Designing a minibinder against glutathione S-transferase omega-2

The target is the GST C-terminal domain of human glutathione S-transferase omega-2: DPYERARQKMLLELFCKVPHLTKECLVALRCGRECTNLKAALRQEFSNLEEILEYQNTTFFGGTCISMIDYLLWPWFERLDVYGILDCVSHTPALRLWISAMKWDPTVCALLMDKSIFQGFLNLYF

The starting binder is: WKGFTLEDAETIWFYFFFVGDDDDGDDTSKVFLSIANKIVDADDDDEEVVEKLIEKLRKKIIKKLKK

Here is the predicted structure of the unmutated complex.
């Protein structure tokens, strides 16, 4: 569906800075450096995503049902507490609802077991 | 969606976590868009495109971890 493809690409344009910003936040926090500017930038990116959910008036970015685009974005939000940036979604209630709804998805629940693997990698590299 | 799984999304995350800054081009946002747009552009009848992309990312992750 060309309409859905275009909408997904627009969402990705709004999301695309998040992978870099989250990694920079993690590096700064584990090195004991200030990340206030990085968090401010990240909060702005999350505000942009919030506006999408508000405009669509849907629980998921893919619509009323979870879809590929939700799964693509999810790993970065699954790990907000590990990065110490959970407070970056304090102003985005629709995004927080999305995070909660994703956690209840059976596929997401089944994959939660690999958090210990991610923690192990973080300990090795950070 | 048929050709893209949550495990594939986790692989993409690992790639950007371990490799992203070391790959061609220093603009992580541009690299993410390139990968993500390929996934979005893959239609229902070409799961092989997504599988090959993910396998390339896995190989790069493994190479980085061994070095």
């Amino acid at each position: 569906d060309p309409y859905e493809r275009a909408r997904q690409k627009m969402l990705l344009e709004l999301f695309c800075k998040v992978p870099h910003l989250t990694k920079e936040c993690l590096v700064a926090l584990r090195c004991g450096r200030e990340c206030t500017n990085l968090k401010a930038a990240l909060r702005q990116e999350f505000s942009n995503l919030e506006e999408i959910l508000e405009y669509q008036n849907t629980t998921f970015f893919g619509g009323t049902c979870i879809s590929m685009i939700d799964y693509l974005l999810w790993p970065w939000f699954e790990r907000l507490d590990v990065y110490g940036i959970l407070d970056c979604v304090s102003h985005t209630p629709a995004l927080r609802l999305w995070i909660s709804a994703m956690k209840w998805d059976p596929t997401v629940c089944a994959l939660l077991m690999d958090k210990s693997i991610f923690q192990g990698f973080l300990n090795l590299y950070f | 969606w048929k050709g893209f799984t949550l495990e594939d999304a986790e692989t993409i995350w690992f790639y950007f976590f371990f490799v992203g800054d070391d790959d061609d081009g220093d603009d992580t946002s541009k690299v993410f868009l390139s990968i993500a747009n390929k996934i979005v552009d893959a239609d229902d009848d070409d799961e092989e495109v997504v599988e090959k992309l993910i396998e390339k990312l896995r190989k790069k992750i493994i190479k980085k971890l061994k070095k």

Every structure and every effect on binding described here is a computer prediction, not a measurement.

Problem. What does the swap Ser29Arg, in the binder's second helix, do?

Solution. The calculation is indifferent, so the starting design remains the incumbent, the best so far. Serine touches the target's Cys16 and hydrogen-bonds to its backbone; arginine keeps the contact without the bond.

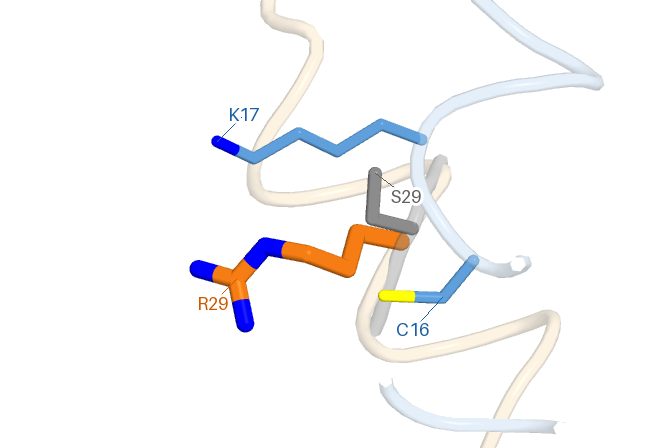
Ser29Arg beside target Cys16 and Lys17, with the old side chain gray, the new one orange and target residues blue. Each close-up shows one of several predicted models, with close polar atoms joined by dashes; only those that persist from model to model count as bonds in the text.

Problem. How does the binder fare with Phe16Leu + Gly20Val + Ser29Arg?

Solution. The calculation favors the trio, which becomes the incumbent. In the first helix, Leu16 retains phenylalanine's contact with target Trp76. Both it and the loop's Val20, where glycine had no lasting partner, gain backbone hydrogen bonds to target Lys23, while binder Phe17 loses its own. Arg29 reaches target Cys16 and Lys17. Since Ser29Arg alone is neutral, the gain probably involves at least one of the other swaps.

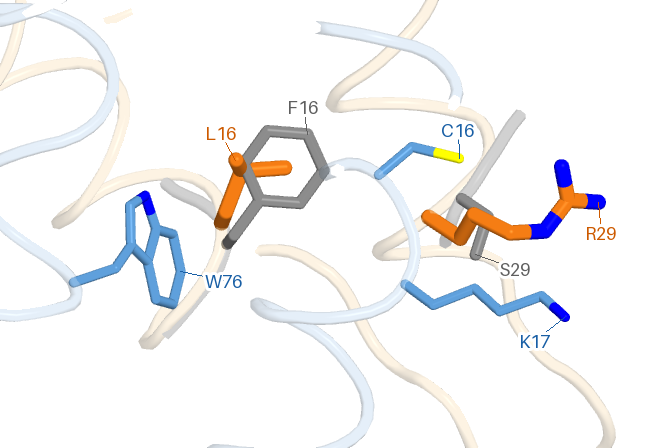
Ser29Arg and Phe16Leu with target Cys16, Lys17 and Trp76.

Problem. What if Arg29Glu reverses that second-helix charge?

Solution. The result is a tie, and arginine stays. Glutamate still touches target Cys16 and forms a salt bridge with Lys17, but binder Asp22 loses its bridge to target Lys23, perhaps an even trade.

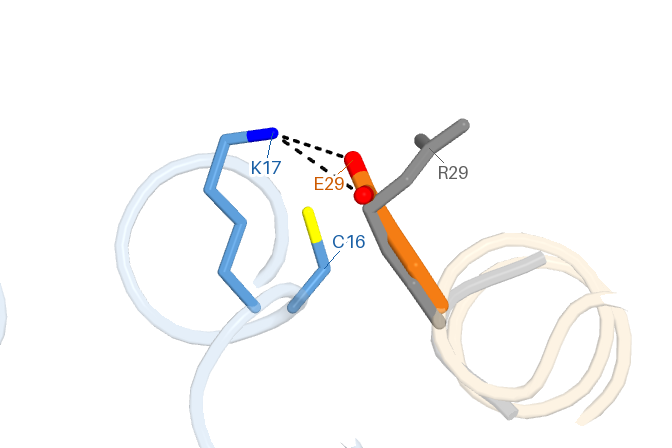
Arg29Glu with target Cys16 and Lys17.

Problem. What comes of Leu16Trp + Asp22Ser + Asp26Thr, in the first helix and following loop?

Solution. This set is disfavored and dropped. Tryptophan spreads from target Trp76 onto Pro19 and His20 but lacks leucine's backbone bond to Lys23. Ser22 forfeits aspartate's hydrogen bond to target His20 and salt bridge with Lys23, and Thr26 loses a faint touch on His20. Those polar links may matter more than added bulk.

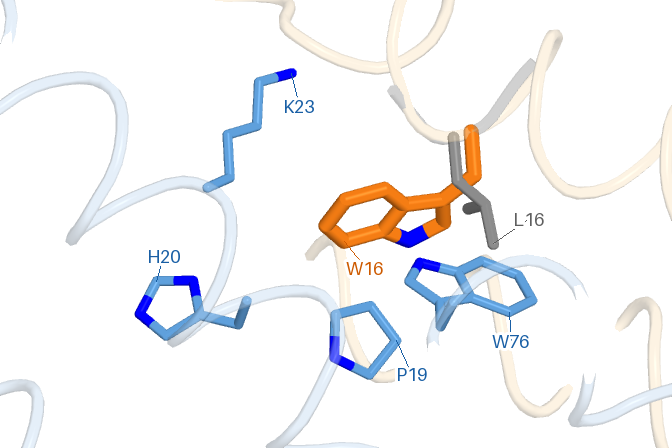
Leu16Trp with target Pro19, His20, Lys23 and Trp76.

Problem. How does Phe17Leu + Ala36Thr, spanning the first two helices, compare?

Solution. It is neither favored nor disfavored, so the incumbent stands. The smaller Leu17 keeps target Lys23 and Tyr83 and finds Phe118, but leaves Leu26, Trp76, Leu122 and Phe126. Thr36 adds target Leu72 to alanine's contact with Leu12. A ring at binder position 17 seems dispensable.

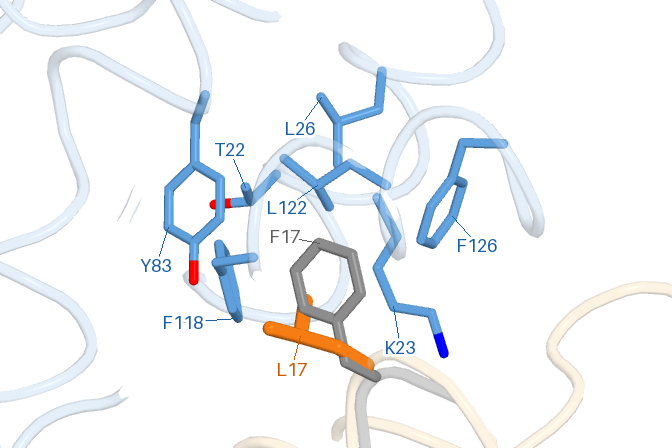
Phe17Leu with target Lys23, Leu26, Tyr83, Phe118, Leu122 and Phe126.

Problem. Does extra bulk in the second helix, from Val40Phe, matter?

Solution. The calculation sees little difference, and valine remains. Valine lies against target Arg5, Gln8 and Lys9; phenylalanine keeps Gln8 and turns toward the greasier Leu12, Met68 and Ile69. Meanwhile binder Asp22 lets go of target His20, which may offset any benefit.

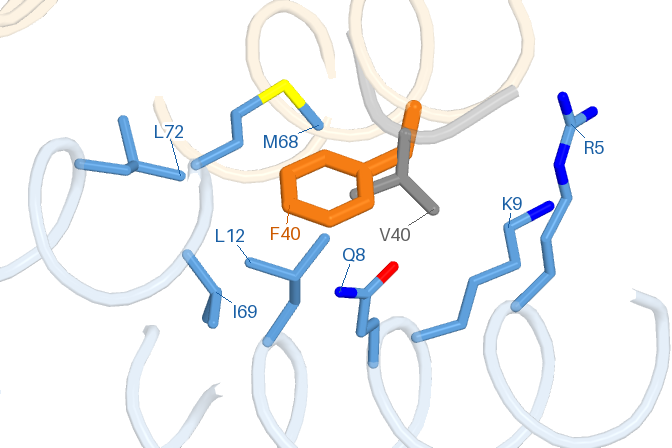
Val40Phe with target Arg5, Gln8, Lys9, Leu12, Met68 and Ile69.

Problem. What about Thr5Asn + Phe17Leu, in the opening loop and first helix?

Solution. Favored by the calculation, this pair is carried forward. Asn5 grazes target Met68, where threonine had no regular contact. Leu17 sits against target Lys23, Phe118 and Phe126, giving up Leu26, Trp76, Tyr83 and Leu122, and binder Phe18 gains target Phe118. Leucine may leave neighboring rings room to settle, but neither swap can claim the gain alone.

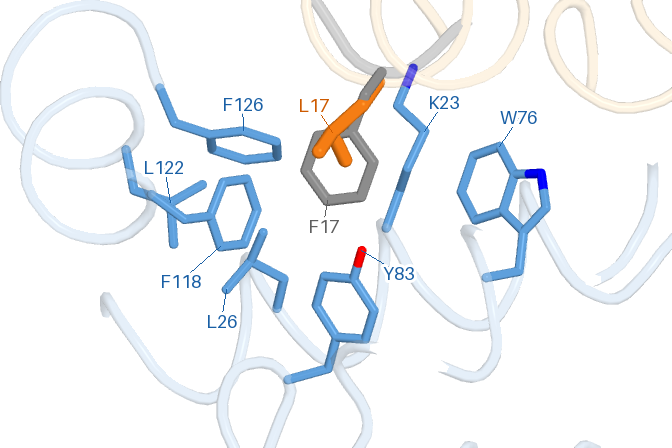
Phe17Leu amid target Lys23, Trp76, Tyr83, Phe118 and Phe126.

Problem. Where does Glu10Asn + Trp13Phe + Ala36Thr lead?

Solution. It draws level with the incumbent and is not kept. In the first helix, Asn10 removes a negative charge near target Glu78 but makes only glancing contacts. Phe13 preserves tryptophan's packing with target Pro75, Trp76, Arg79 and Phe118, without the hydrogen bond to Tyr83. Thr36, like alanine, meets target Leu12. Small effects could be cancelling.

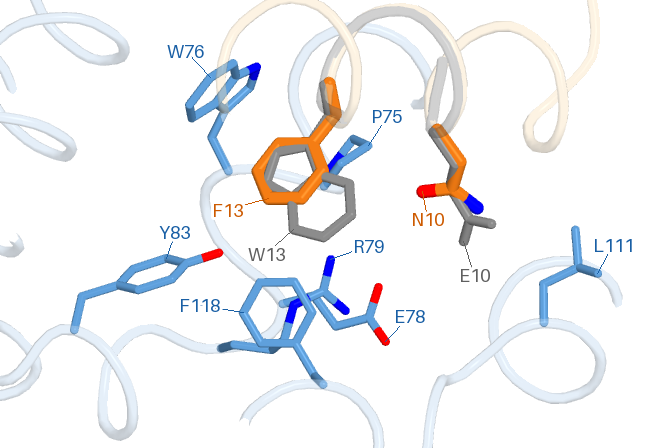
Trp13Phe and Glu10Asn with target Pro75, Trp76, Glu78, Arg79, Tyr83 and Phe118.

Problem. And Glu10Asp + Ala36Thr, which shortens the first-helix acid?

Solution. The calculation disfavors it, and neither swap survives. Glutamate sat near the like-charged target Glu78; aspartate bridges to Arg79, bonds to the Met113 backbone and touches Pro75 and Leu112. Thr36 adds target Leu72. These attractive contacts do not explain the result, though binder Leu6 does shift away from target Thr107 and Leu111.

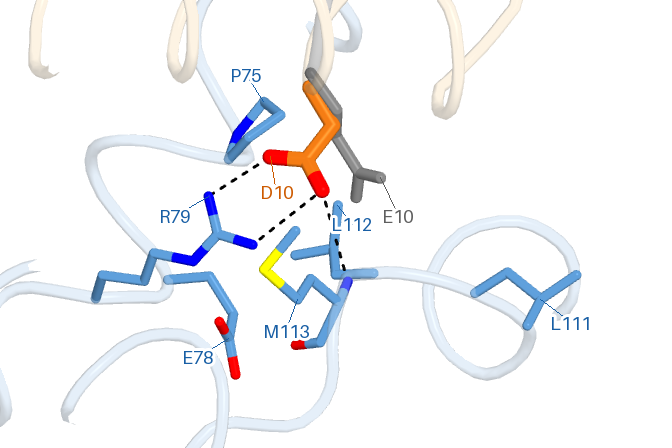
Glu10Asp with target Pro75, Glu78, Arg79, Leu112 and Met113.

Problem. What follows from Leu6Trp + Leu65Val, in the first and third helices?

Solution. The pair is disfavored, leaving the incumbent in place. Leu6 nestles among target Tyr71, Thr107, Val108 and Leu111. Tryptophan trades Tyr71 and Val108 for Trp74, Pro75 and Glu78, and bonds to the Leu111 backbone. The shorter Val65 only skims target Tyr125, on which leucine rested. Either change in fit could be responsible.

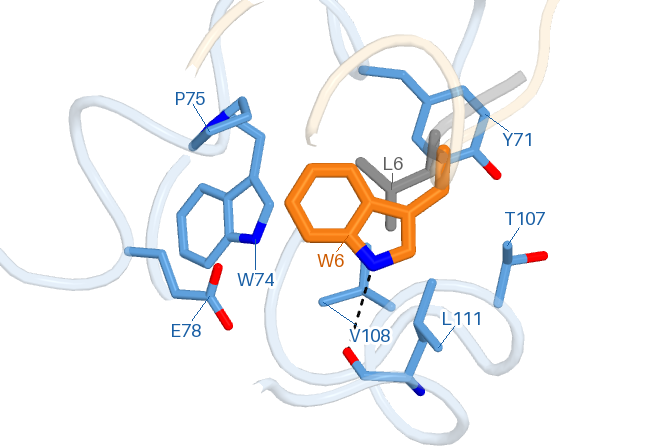
Leu6Trp with target Tyr71, Trp74, Pro75, Thr107, Val108 and Leu111.

Problem. What does Trp13Phe do by itself?

Solution. It is slightly favored and joins the incumbent. Phenylalanine holds target Pro75, Trp76 and Phe118, leaves Arg79, and replaces the hydrogen bond to Tyr83 with packing. This largely aromatic pocket appears to need no hydrogen-bond donor on the binder's ring.

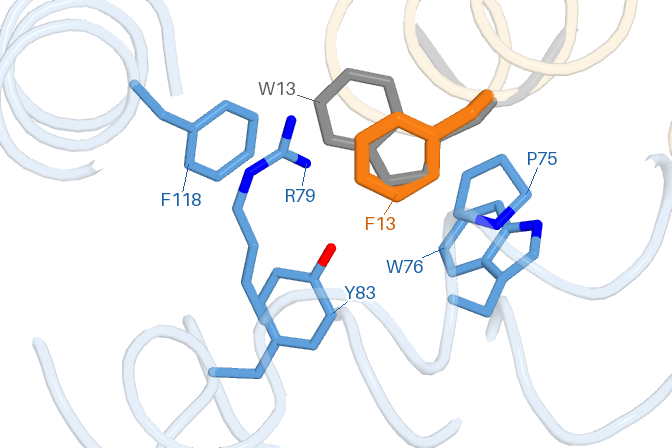
Trp13Phe with target Pro75, Trp76, Arg79, Tyr83 and Phe118.

Problem. And what does Ala36Thr do by itself?

Solution. The calculation slightly disfavors it, so alanine stays. Both side chains touch target Leu12, but binder Ile39 loses target Met68 and binder Val40 loses Leu12. Branched, polar threonine may suit this helical site less well, and may have masked small gains in earlier rounds.

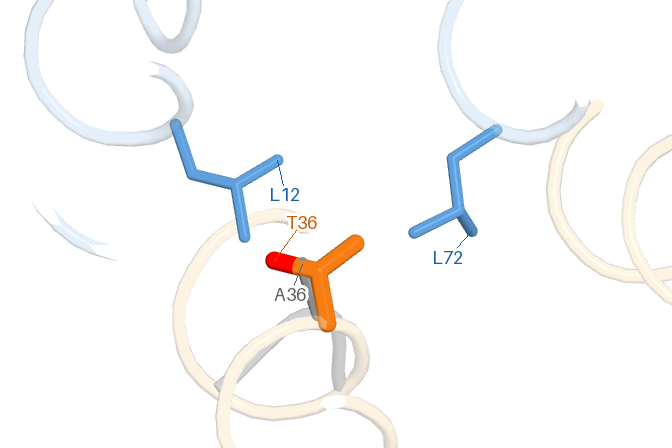
Ala36Thr with target Leu12 and Leu72.

Problem. How is a charge in the first helix received, through Leu17Lys?

Solution. Lysine is disfavored and discarded. It keeps target Phe126 and hydrogen-bonds to Tyr83 and the Tyr125 backbone, but abandons leucine's contacts with Lys23 and Phe118. Placing a charge among these rings, near a target lysine, plausibly costs more than the new bonds repay.

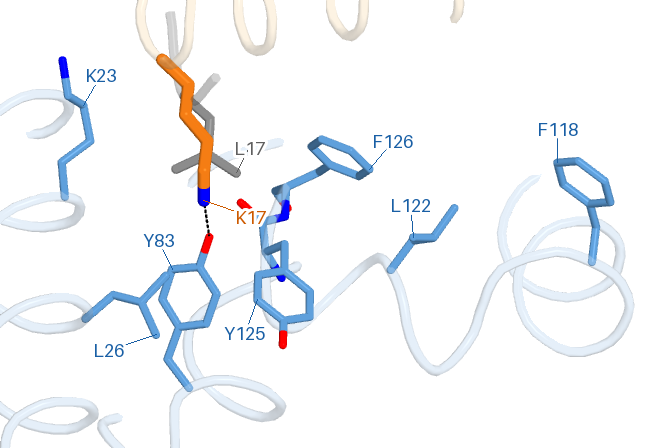
Leu17Lys with target Lys23, Tyr83, Phe118, Tyr125 and Phe126.

Problem. What is the effect of Gly3Ser, in the opening loop?

Solution. The prediction is essentially unchanged, and glycine is retained. Neither residue engages the target consistently, which fits the result.

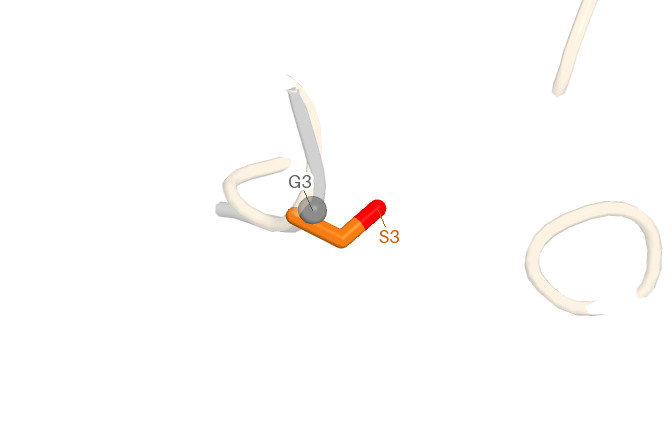
Gly3Ser, with no target residue near enough to draw.

Problem. What happens when Phe14Met removes a ring from the first helix?

Solution. The calculation has no preference, so the incumbent holds. Phenylalanine leans on target Phe118, which methionine merely brushes, suggesting that this contact contributes little.

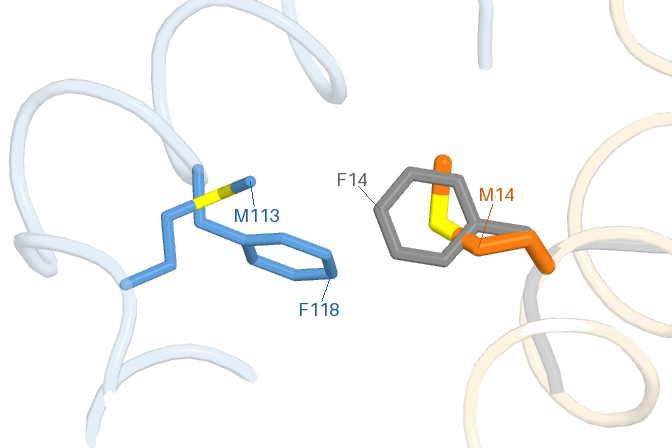
Phe14Met with target Met113 and Phe118.

Problem. What about the same swap one turn along, Phe18Met?

Solution. Here methionine is disfavored, and the ring stays. Phenylalanine spans target Phe121, Leu122, Tyr125 and Phe126, whereas methionine reaches only Phe121 and Tyr125. A broad, rigid ring probably covers this aromatic patch better than a thin, flexible chain.

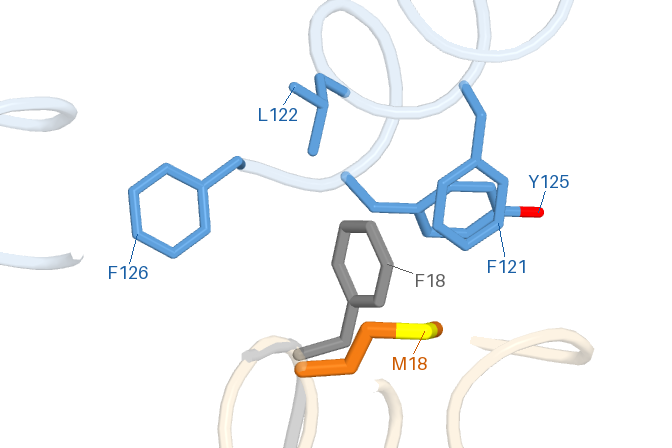
Phe18Met with target Phe121, Leu122, Tyr125 and Phe126.

Problem. How does the first helix respond to Leu6Trp + Phe13Leu?

Solution. The calculation strongly disfavors this pair, which is set aside. Trp6 keeps leucine's partners and adds a hydrogen bond to the backbone of target Thr107. Leu13 loses target Tyr83, and binder Asp22 parts from target His20. Crowding at one site and underfilling at the other may combine, though these contact changes hardly account for so large a drop.

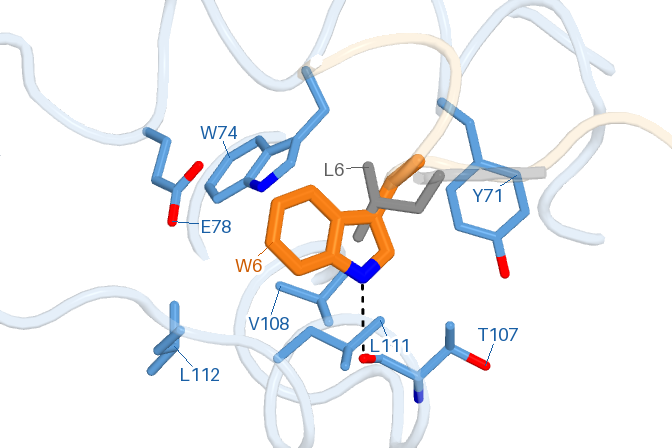
Leu6Trp among target Tyr71, Trp74, Thr107, Val108 and Leu111.

Problem. What do acids in the second and third helices bring, as Val40Glu + Leu65Glu?

Solution. They are disfavored and not adopted. Glu40 forms a salt bridge with target Lys9 but sheds valine's contacts with Arg5, Gln8 and Leu12. Glu65 stays on target Tyr125 and adds a hydrogen bond, while binder Phe18 loses target Phe121, Leu122 and Phe126. The lost packing seems to outweigh the polar gains.

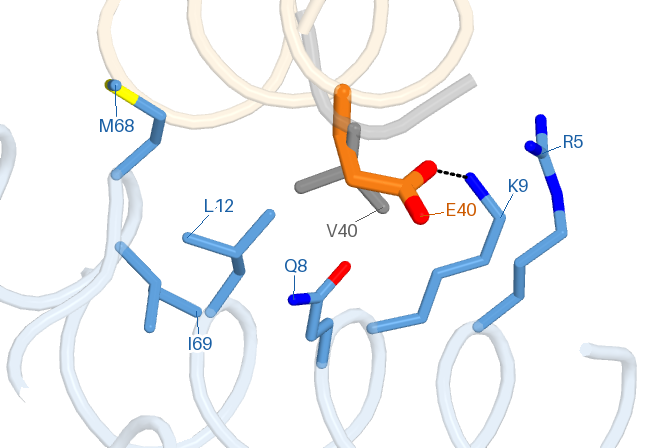
Val40Glu with target Arg5, Gln8, Lys9 and Leu12.

Problem. Where does Phe13Val leave the design?

Solution. The calculation disfavors valine, so phenylalanine remains. Valine touches target Pro75 and Trp76 but falls short of Tyr83 and Phe118, and binder Leu17 and Phe18 both lose target Phe126. Alongside the tryptophan and leucine rounds, this suggests that the pocket prefers an aromatic ring.

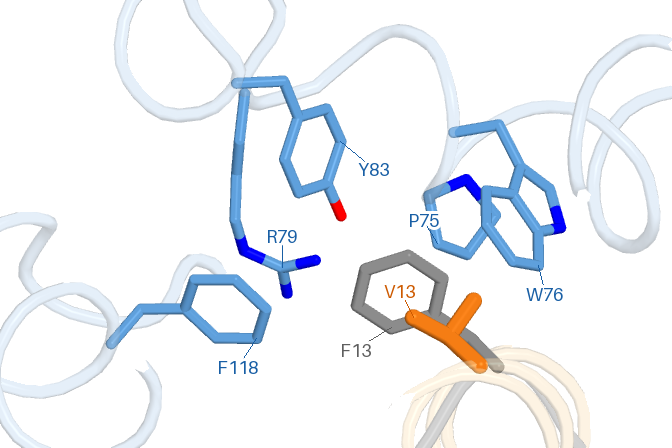
Phe13Val with target Pro75, Trp76, Tyr83 and Phe118.

The best design overall carries Thr5Asn + Trp13Phe + Phe16Leu + Phe17Leu + Gly20Val + Ser29Arg. The calculation strongly favors it over the start and is confident in its interface. Its sequence is: WKGFNLEDAETIFFYLLFVVDDDDGDDTRKVFLSIANKIVDADDDDEEVVEKLIEKLRKKIIKKLKK

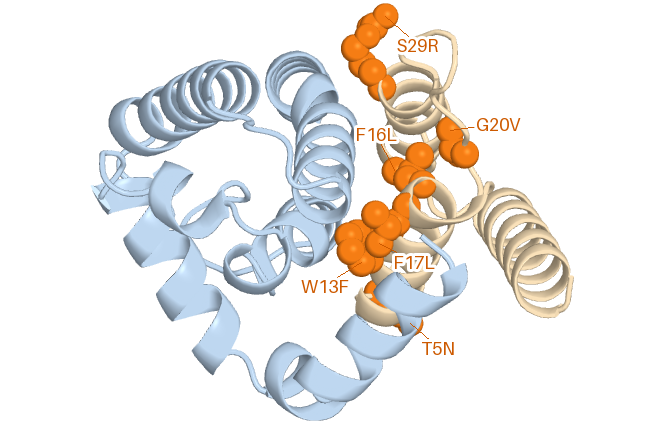
The final complex, with the target pale blue, the binder pale orange and side chains that differ from the start as orange spheres.

What, then, does this target want? The predictions favor a hydrophobic face on the binder's first helix: Leu6 against target Tyr71, Thr107, Val108 and Leu111; a ring at position 13, narrowly phenylalanine over tryptophan, among target Pro75, Trp76, Tyr83 and Phe118; a nonpolar residue at 17; and Phe18 across target Phe121, Leu122, Tyr125 and Phe126. Single swaps support the choices at 13, 17 and 18, while the case for Leu6 rests on paired swaps.

The favored design also holds target Lys23 through backbone bonds from binder Leu16 and Val20, with binder Asp22 engaging both Lys23 and target His20. Its second helix surrounds target Leu12 with binder Phe32, Leu33, a small Ala36 and Val40. Binder positions 3, 14 and 29 tolerate the alternatives tried, and 40 accepts a larger hydrophobic residue.

The predictions argue against removing the rings at binder positions 13 or 18, putting lysine at 17 or, mildly, threonine at 36. Combined swaps also cast doubt on tryptophan at 6 or 16, removal of the loop's aspartates, and acids at 40 and 65. On this surface, a new salt bridge or hydrogen bond is not expected to improve binding when it costs well-fitted nonpolar packing.